# Mutations in a minibinder against the Sbal_3080 family lipoprotein

The target was the Sbal_3080 family lipoprotein from Pseudomonadota.

Target sequence: MRNTPVALIASAIFLSGCTSVQVSQVDKSQHEINHVCIERNPKVAVSDFLTVTEQGFMRHGIATSVHDLPLPASCEYVLNYTAERGWDLKPYLDYAELRLSRNGSTIGTANYRHSGGFALNKWAGTEAKINPVIDQLLTGKAPE

Starting binder sequence: SDKEKMAKAKFLTKIQEEASDLFSKFADYVLKKDGGPKGLAIVMEAYKATKAFMKFLNRELQQ

The predicted pose of the binder on its target:
Amino acid sequence: MRNTPVALIASAIFLSGCTSVQVSQVDKSQHEINHVCIERNPKVAVSDFLTVTEQGFMRHGIATSVHDLPLPASCEYVLNYTAERGWDLKPYLDYAELRLSRNGSTIGTANYRHSGGFALNKWAGTEAKINPVIDQLLTGKAPE
Amino acid sequence: SDKEKMAKAKFLTKIQEEASDLFSKFADYVLKKDGGPKGLAIVMEAYKATKAFMKFLNRELQQ
Repeated sequence: MRNTPVALIASAIFLSGCTSVQVSQVDKSQHEINHVCIERNPKVAVSDFLTVTEQGFMRHGIATSVHDLPLPASCEYVLNYTAERGWDLKPYLDYAELRLSRNGSTIGTANYRHSGGFALNKWAGTEAKINPVIDQLLTGKAPE
Repeated sequence: SDKEKMAKAKFLTKIQEEASDLFSKFADYVLKKDGGPKGLAIVMEAYKATKAFMKFLNRELQQ
């Protein structure tokens, strides 16, 4: 990055053939995140999405709990999510969005979209698709 | 309510899984009998119909 003087959260688009990931990384110099309350989204039909997401945060030392509304008042950090499957011969994870907020203000976002035809990674499992997204949201490291 | 949304999501997801399985069984049957251009054309039409139905179900999941 040429001469950017501020601690900048850069939105980055990473194209890995048939995938698109857009991340606005959390600025950890401003936030100490030990626990994240995940607001359950009853419209999400991707059955393992919550488990994969919780395991992703746990890999970064962040405990999670899942809540229906209303959220406990103690929830300082909240994750909202959505995920959608497409179908092309088999179901596949087509789109996912993660939004992390602190006391109601967004502090990080990540979007995943499968953007191609018959790429071999199209039918990769939720963990393979979402682990790099969570890593980039929390550390800024680009997915491979 | 959230309980109603969860029940709808479970039902529509089950329907999507069953439709995917039905397509696979139909395609296998057709291609076993005719793997040439006519069989492939029939399977392509079934694929298009299945894809359209899945897109419709996805829209219902978002309501």

All structures and outcomes described here were computed, and none was measured in an experiment.

## Trial 1: lysine 25 to aspartate, asparagine 58 to aspartate

With aspartate at both positions, the binder ranked far lower than the starting design, which remained the current lead. Binder Asn58, on the second helix, had hydrogen-bonded to the backbone of target Arg85, while binder Lys25 had no consistent partner. The variant could not be placed reliably on the target. Aspartate lacks asparagine's hydrogen-bond donor, which may have mattered, but neither mutation was tested alone.

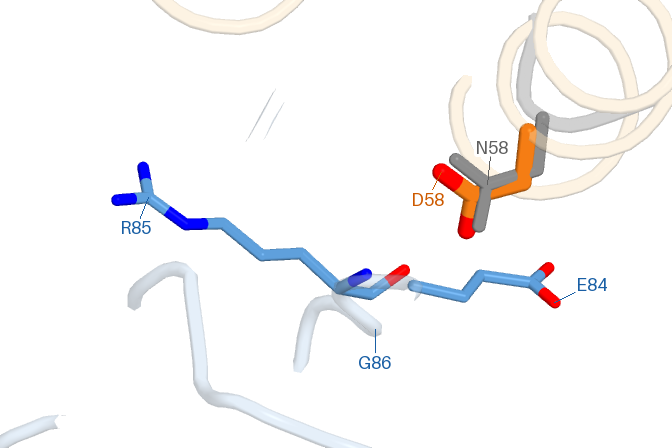
Asparagine 58 to aspartate, overlaid on the earlier pose, with the old side chain gray, the new one orange, and target Glu84, Arg85 and Gly86 blue. Only one of the repeated predictions is pictured each time, with dashes for its possible hydrogen bonds; only those that persist from model to model count as bonds in the text.

## Trial 2: threonine 13 to isoleucine

Predicted affinity was far lower after this single mutation. Thr13, on the binder's first helix, had rested against Ala45 in a target loop. No dependable complex emerged with isoleucine, perhaps because the site could not accommodate a larger side chain or the loss of the hydroxyl.

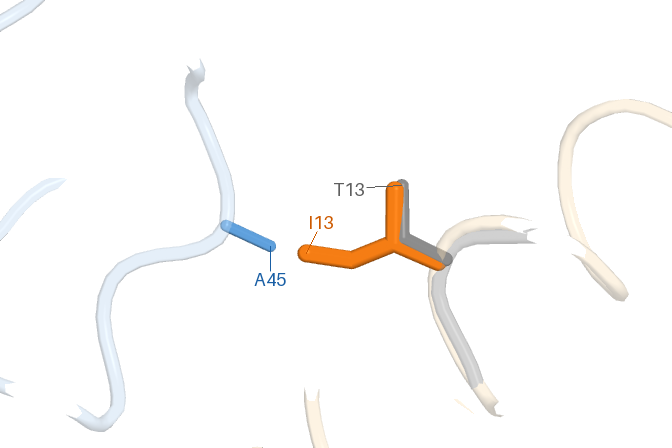
Threonine 13 to isoleucine, overlaid on the earlier pose beside target Ala45.

## Trial 3: tyrosine 47 to isoleucine, lysine 51 to valine

This pair ranked far below the current lead. On the binder's second helix, Tyr47 had lain against target Trp87, Asp88 and Leu89 and hydrogen-bonded to Asp88. Binder Lys51 had also touched that tryptophan. The variant's position was uncertain, but two shorter, branched side chains would probably cover less of this surface, and neither could supply the hydrogen bond.

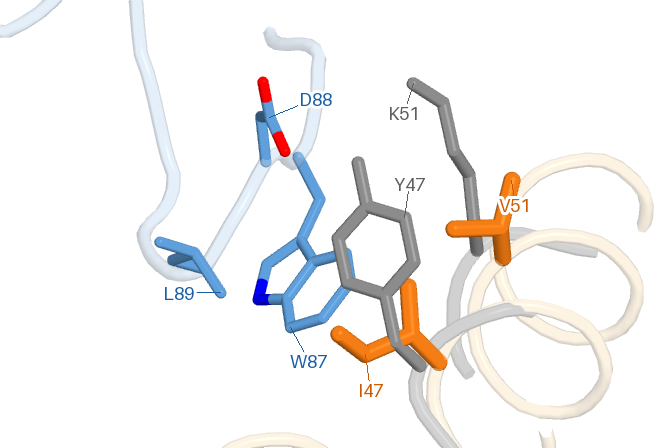
Tyrosine 47 to isoleucine and lysine 51 to valine, overlaid on the earlier pose near target Trp87, Asp88 and Leu89.

## Trial 4: phenylalanine 23 to isoleucine, methionine 54 to tryptophan

Together these mutations sharply lowered predicted affinity. Binder Phe23 had contacted target Trp87 and Leu89, and binder Met54 had met the same tryptophan from the other helix. No convincing binding mode remained. Removing a flat ring at one position, or crowding a rigid one into the place of flexible methionine, could have spoiled the fit.

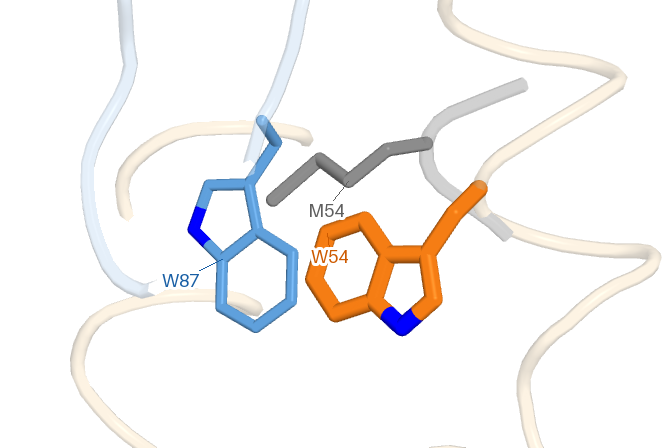
Methionine 54 to tryptophan, overlaid on the earlier pose beside target Trp87.

## Trial 5: lysine 5 to isoleucine, leucine 61 to arginine

The resulting variant ranked far lower. Binder Lys5 had leaned on target Pro42 and Lys43, despite sharing the latter's positive charge, and binder Leu61 had just grazed Lys43. Arginine may have brought new repulsion there while isoleucine disturbed the packing, though without a trustworthy structure this remained a guess.

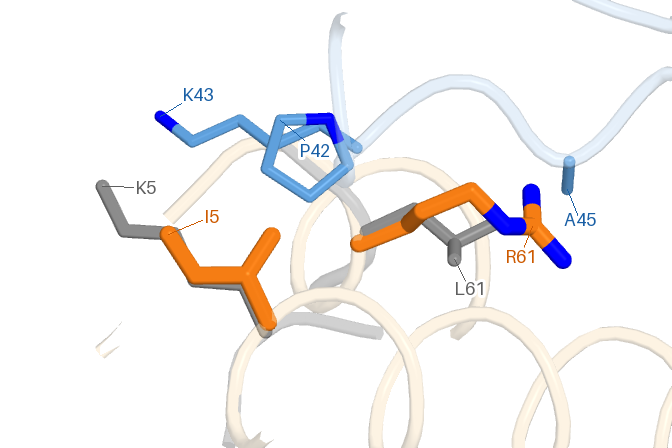
Lysine 5 to isoleucine and leucine 61 to arginine, overlaid on the earlier pose near target Pro42, Lys43 and Ala45.

## Trial 6: glutamate 17 to lysine

Reversing this charge left predicted affinity far lower. Binder Glu17 had formed a salt bridge with Arg85, on a target strand. The variant had no well-defined placement, plausibly because lysine turned an attraction into a repulsion.

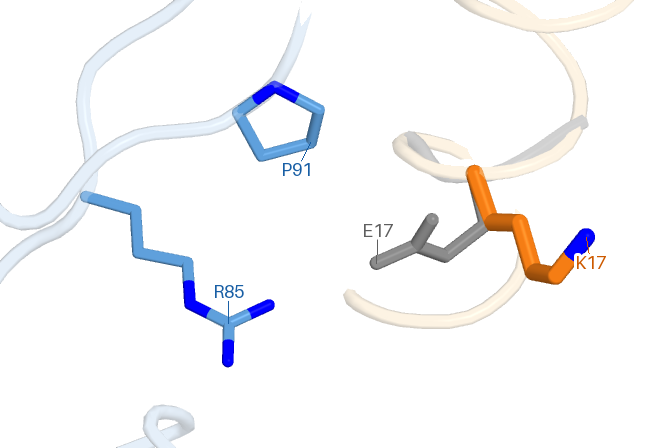
Glutamate 17 to lysine, overlaid on the earlier pose near target Arg85 and Pro91.

## Trial 7: glutamate 17 to methionine, phenylalanine 23 to threonine

The double mutant fell far down the ranking. Neutral methionine could not keep the salt bridge to target Arg85, and threonine offered much less surface than phenylalanine to target Trp87 and Leu89. Either loss might explain why the complex could not be modelled with confidence.

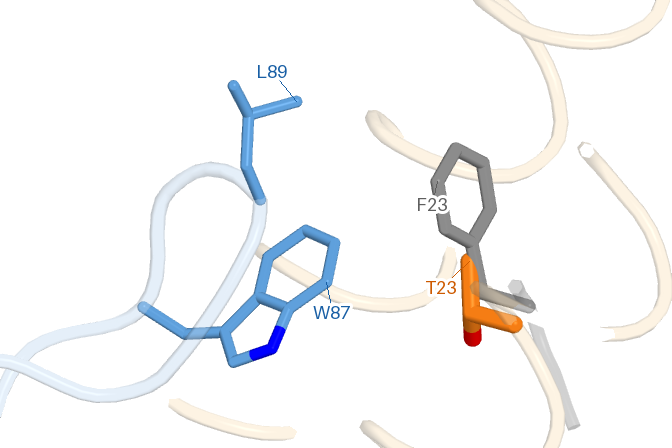
Phenylalanine 23 to threonine, with target Trp87 and Leu89.

## Trial 8: aspartate 2 to asparagine

This mutation ranked higher, and the variant became the current lead. Binder Asp2 had touched target Pro42 while sitting close to another negative charge, target Asp68. Asn2 kept the proline contact and hydrogen-bonded to Asp68. The gain probably came from replacing a repelled carboxylate with a neutral donor of almost the same shape.

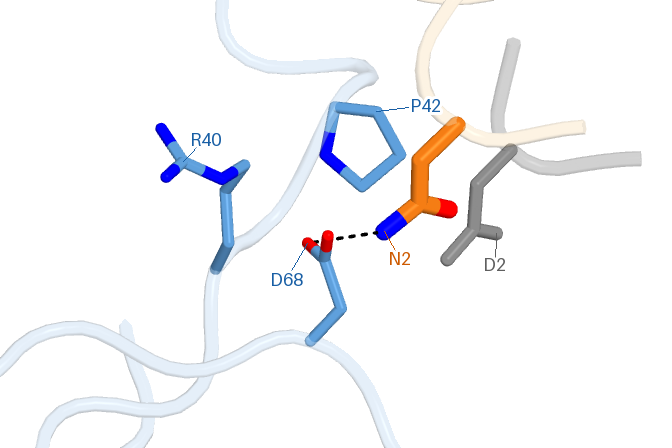
Aspartate 2 to asparagine, with target Arg40, Pro42 and Asp68.

## Trial 9: methionine 6 to lysine, threonine 50 to valine

Added to the Asn2 design, these mutations gave much lower predicted affinity. Binder Met6 had nestled against target Arg40 and Pro42, and binder Thr50 against target Trp87. The new contacts could not be established. Lysine may have been repelled by the arginine, although valine's lack of a hydroxyl could also have contributed.

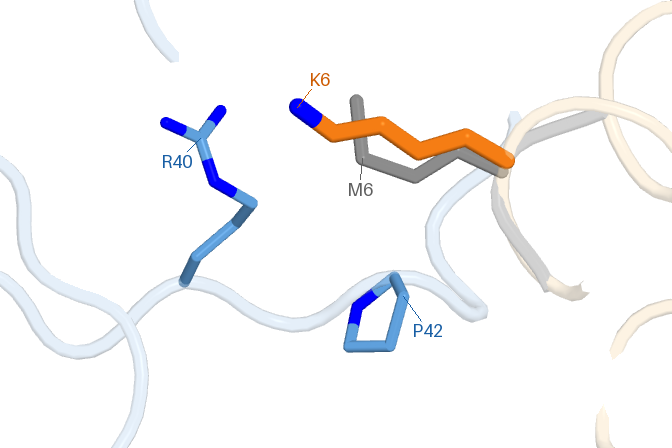
Methionine 6 to lysine, overlaid on the earlier pose near target Arg40 and Pro42.

## Trial 10: phenylalanine 23 to serine

Serine here ranked far lower than the current lead. The binder's Phe23 ring had covered target Trp87 and Leu89, and without it no reliable arrangement was found. Because this mutation stood alone, it showed that position 23 mattered in itself, most likely because a small polar side chain could not replace that hydrophobic packing.

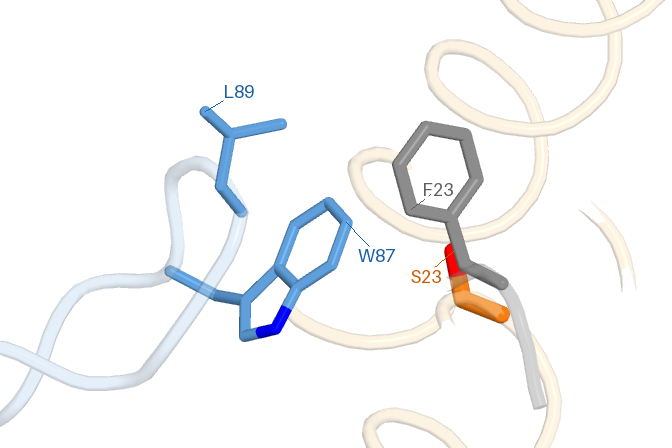
Phenylalanine 23 to serine, with target Trp87 and Leu89.

## Trial 11: serine 20 to alanine, tyrosine 47 to glutamine

Predicted affinity dropped steeply with this pair. Binder Ser20 had touched target Trp87 and hydrogen-bonded both to it and to the backbone of Leu89. Binder Tyr47 had contacted the same residues and bonded to target Asp88. The variant's fit was unresolved, and the missing serine hydroxyl and tyrosine ring were both plausible causes.

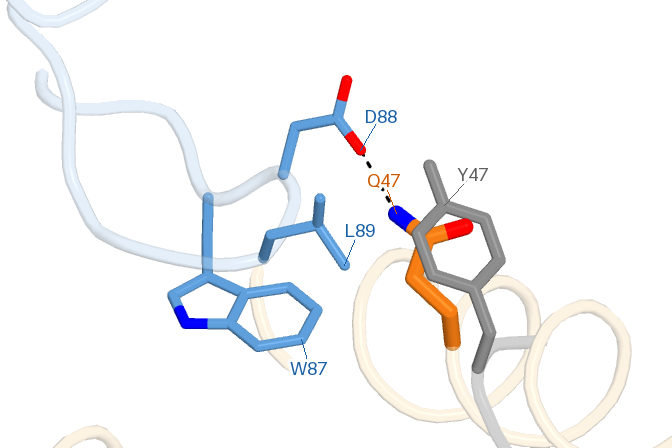
Tyrosine 47 to glutamine, with target Trp87, Asp88 and Leu89.

## Trial 12: alanine 9 to valine, serine 24 to histidine

This variant ranked higher, so both mutations joined Asn2 in the current lead. Binder Ala9 had scarcely reached target Pro42 and Ala45, whereas Val9 settled against Lys43 and Ala45. Binder Ser24 had only brushed target Leu89, whereas His24 packed against it and hydrogen-bonded to its backbone.

Both larger side chains seemed to fill spare room, though their contributions could not be separated. The gain came even though binder Glu17 lost its salt bridge with target Arg85.

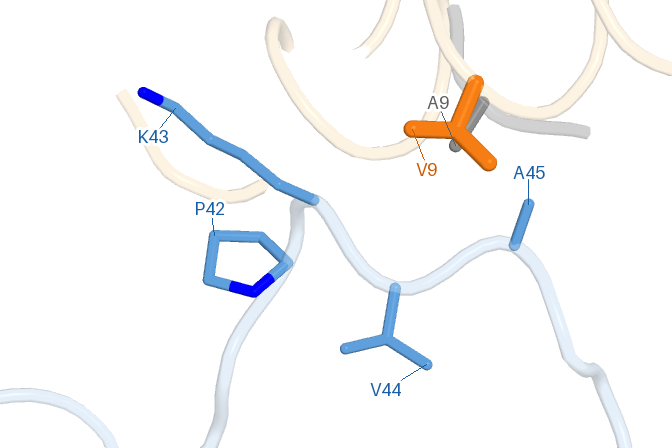
Alanine 9 to valine, with target Pro42, Lys43, Val44 and Ala45.

## Trial 13: asparagine 2 to arginine, phenylalanine 23 to tyrosine

Predicted affinity was lower, and neither mutation was kept. Binder Arg2 still touched target Pro42 and exchanged the hydrogen bond to Asp68 for a salt bridge, but it also approached the positive target Arg40. Binder Tyr23 preserved the contacts with target Trp87 and Leu89, and binder Gln62 gained one with target Glu84. Repulsion from Arg40, or a hydroxyl in hydrophobic surroundings, may have outweighed the additions.

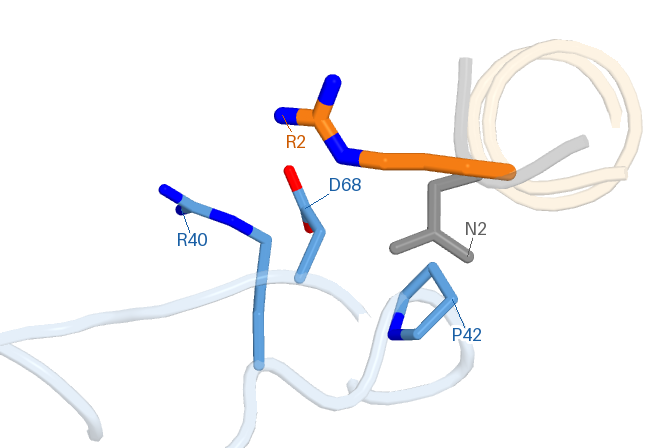
Asparagine 2 to arginine, with target Arg40, Pro42 and Asp68.

## Trial 14: lysine 51 to phenylalanine, asparagine 58 to tryptophan

With these two aromatic residues, the design ranked far lower. Binder Lys51 had lain against target Trp87, and binder Asn58 had bonded to the backbone of target Arg85. No credible complex was obtained. The rings may have been too bulky, or the backbone hydrogen bond may have been lost.

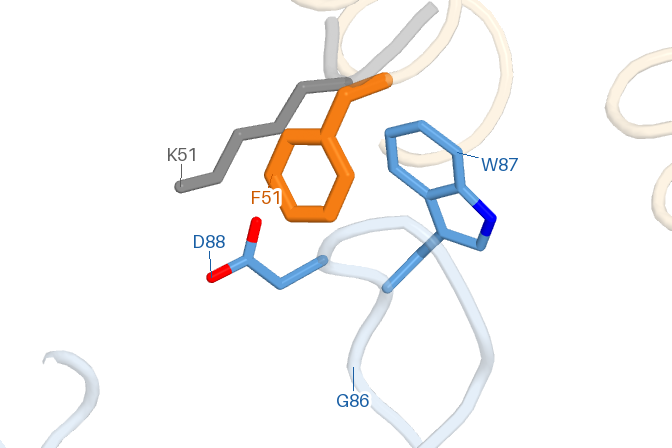
Lysine 51 to phenylalanine, overlaid on the earlier pose near target Gly86, Trp87 and Asp88.

## Trial 15: glutamate 17 to aspartate, leucine 61 to isoleucine

These mutations raised predicted affinity and were carried into the current lead. Binder Glu17 had been left without a steady partner, and the shorter Asp17 restored the salt bridge to target Arg85. Binder Leu61 had skimmed target Lys43 and Ala45, while Ile61 skimmed only Lys43.

Elsewhere, the backbone of binder Thr13 gained a hydrogen bond to target Arg85, and binder Gln62 gained one to the backbone of target Lys43. The salt bridge was a tempting explanation, but aspartate was never tested alone.

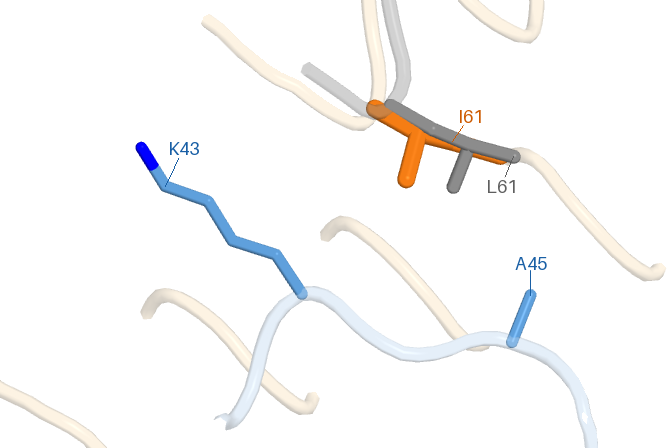
Leucine 61 to isoleucine, with target Lys43 and Ala45.

## Trial 16: phenylalanine 23 to leucine, glutamine 63 to asparagine

This combination ranked lower and was dropped. Binder Leu23 kept phenylalanine's contact with target Trp87 but lost the one with Leu89. At the binder's tip, residue 63 hardly met target Lys43 in either form. Reduced coverage at position 23 seemed the likelier cause, despite new packing of binder Thr13 against target Ala45 and Arg85.

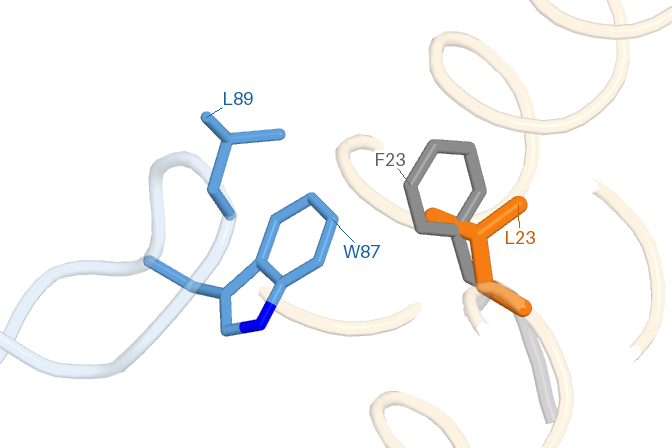
Phenylalanine 23 to leucine, with target Trp87 and Leu89.

## The resulting design and what the predictions favored

The best design came from trial 15. It carried Asn2, Val9, Asp17, His24 and Ile61, ranked far higher than the start, and had a confidently predicted interface.

Final binder sequence: SNKEKMAKVKFLTKIQDEASDLFHKFADYVLKKDGGPKGLAIVMEAYKATKAFMKFLNREIQQ

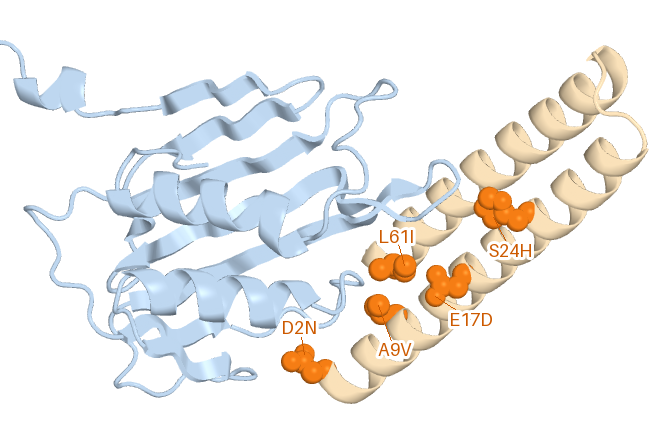
The whole final complex, with the target pale blue, the binder pale orange, and side chains that differ from the start as orange spheres.

The predictions favored a binder that surrounded target Trp87 and nearby Leu89 using both helices: Ser20, Phe23 and His24 from the first, and Tyr47, Thr50, Lys51 and Met54 from the second. Phenylalanine was preferred at position 23, where every variant with a replacement ranked lower, although only serine was tested alone. Paired mutations suggested keeping a small hydroxyl side chain at 20, an aromatic hydrogen-bond donor at 47, and flexible chains at 51 and 54.

Near target Arg85, the favored binder had an acid at 17, aspartate in the best design, and a hydrogen-bonding amide at 58. Along the target loop from Arg40 to Ala45, it packed with Lys5, Met6 and Val9, and kept threonine over isoleucine at 13. A neutral amide at binder position 2 suited the space near the oppositely charged target Arg40 and Asp68.

The predictions argued against bringing like charges toward target Arg85, Asp68 and probably Arg40, and against shrinking the binder's rings at 23 and 47. Variants with new rings at 51, 54 or 58 also fared poorly. Extra bulk appeared welcome at 9 and 24, where small side chains had only just reached the target.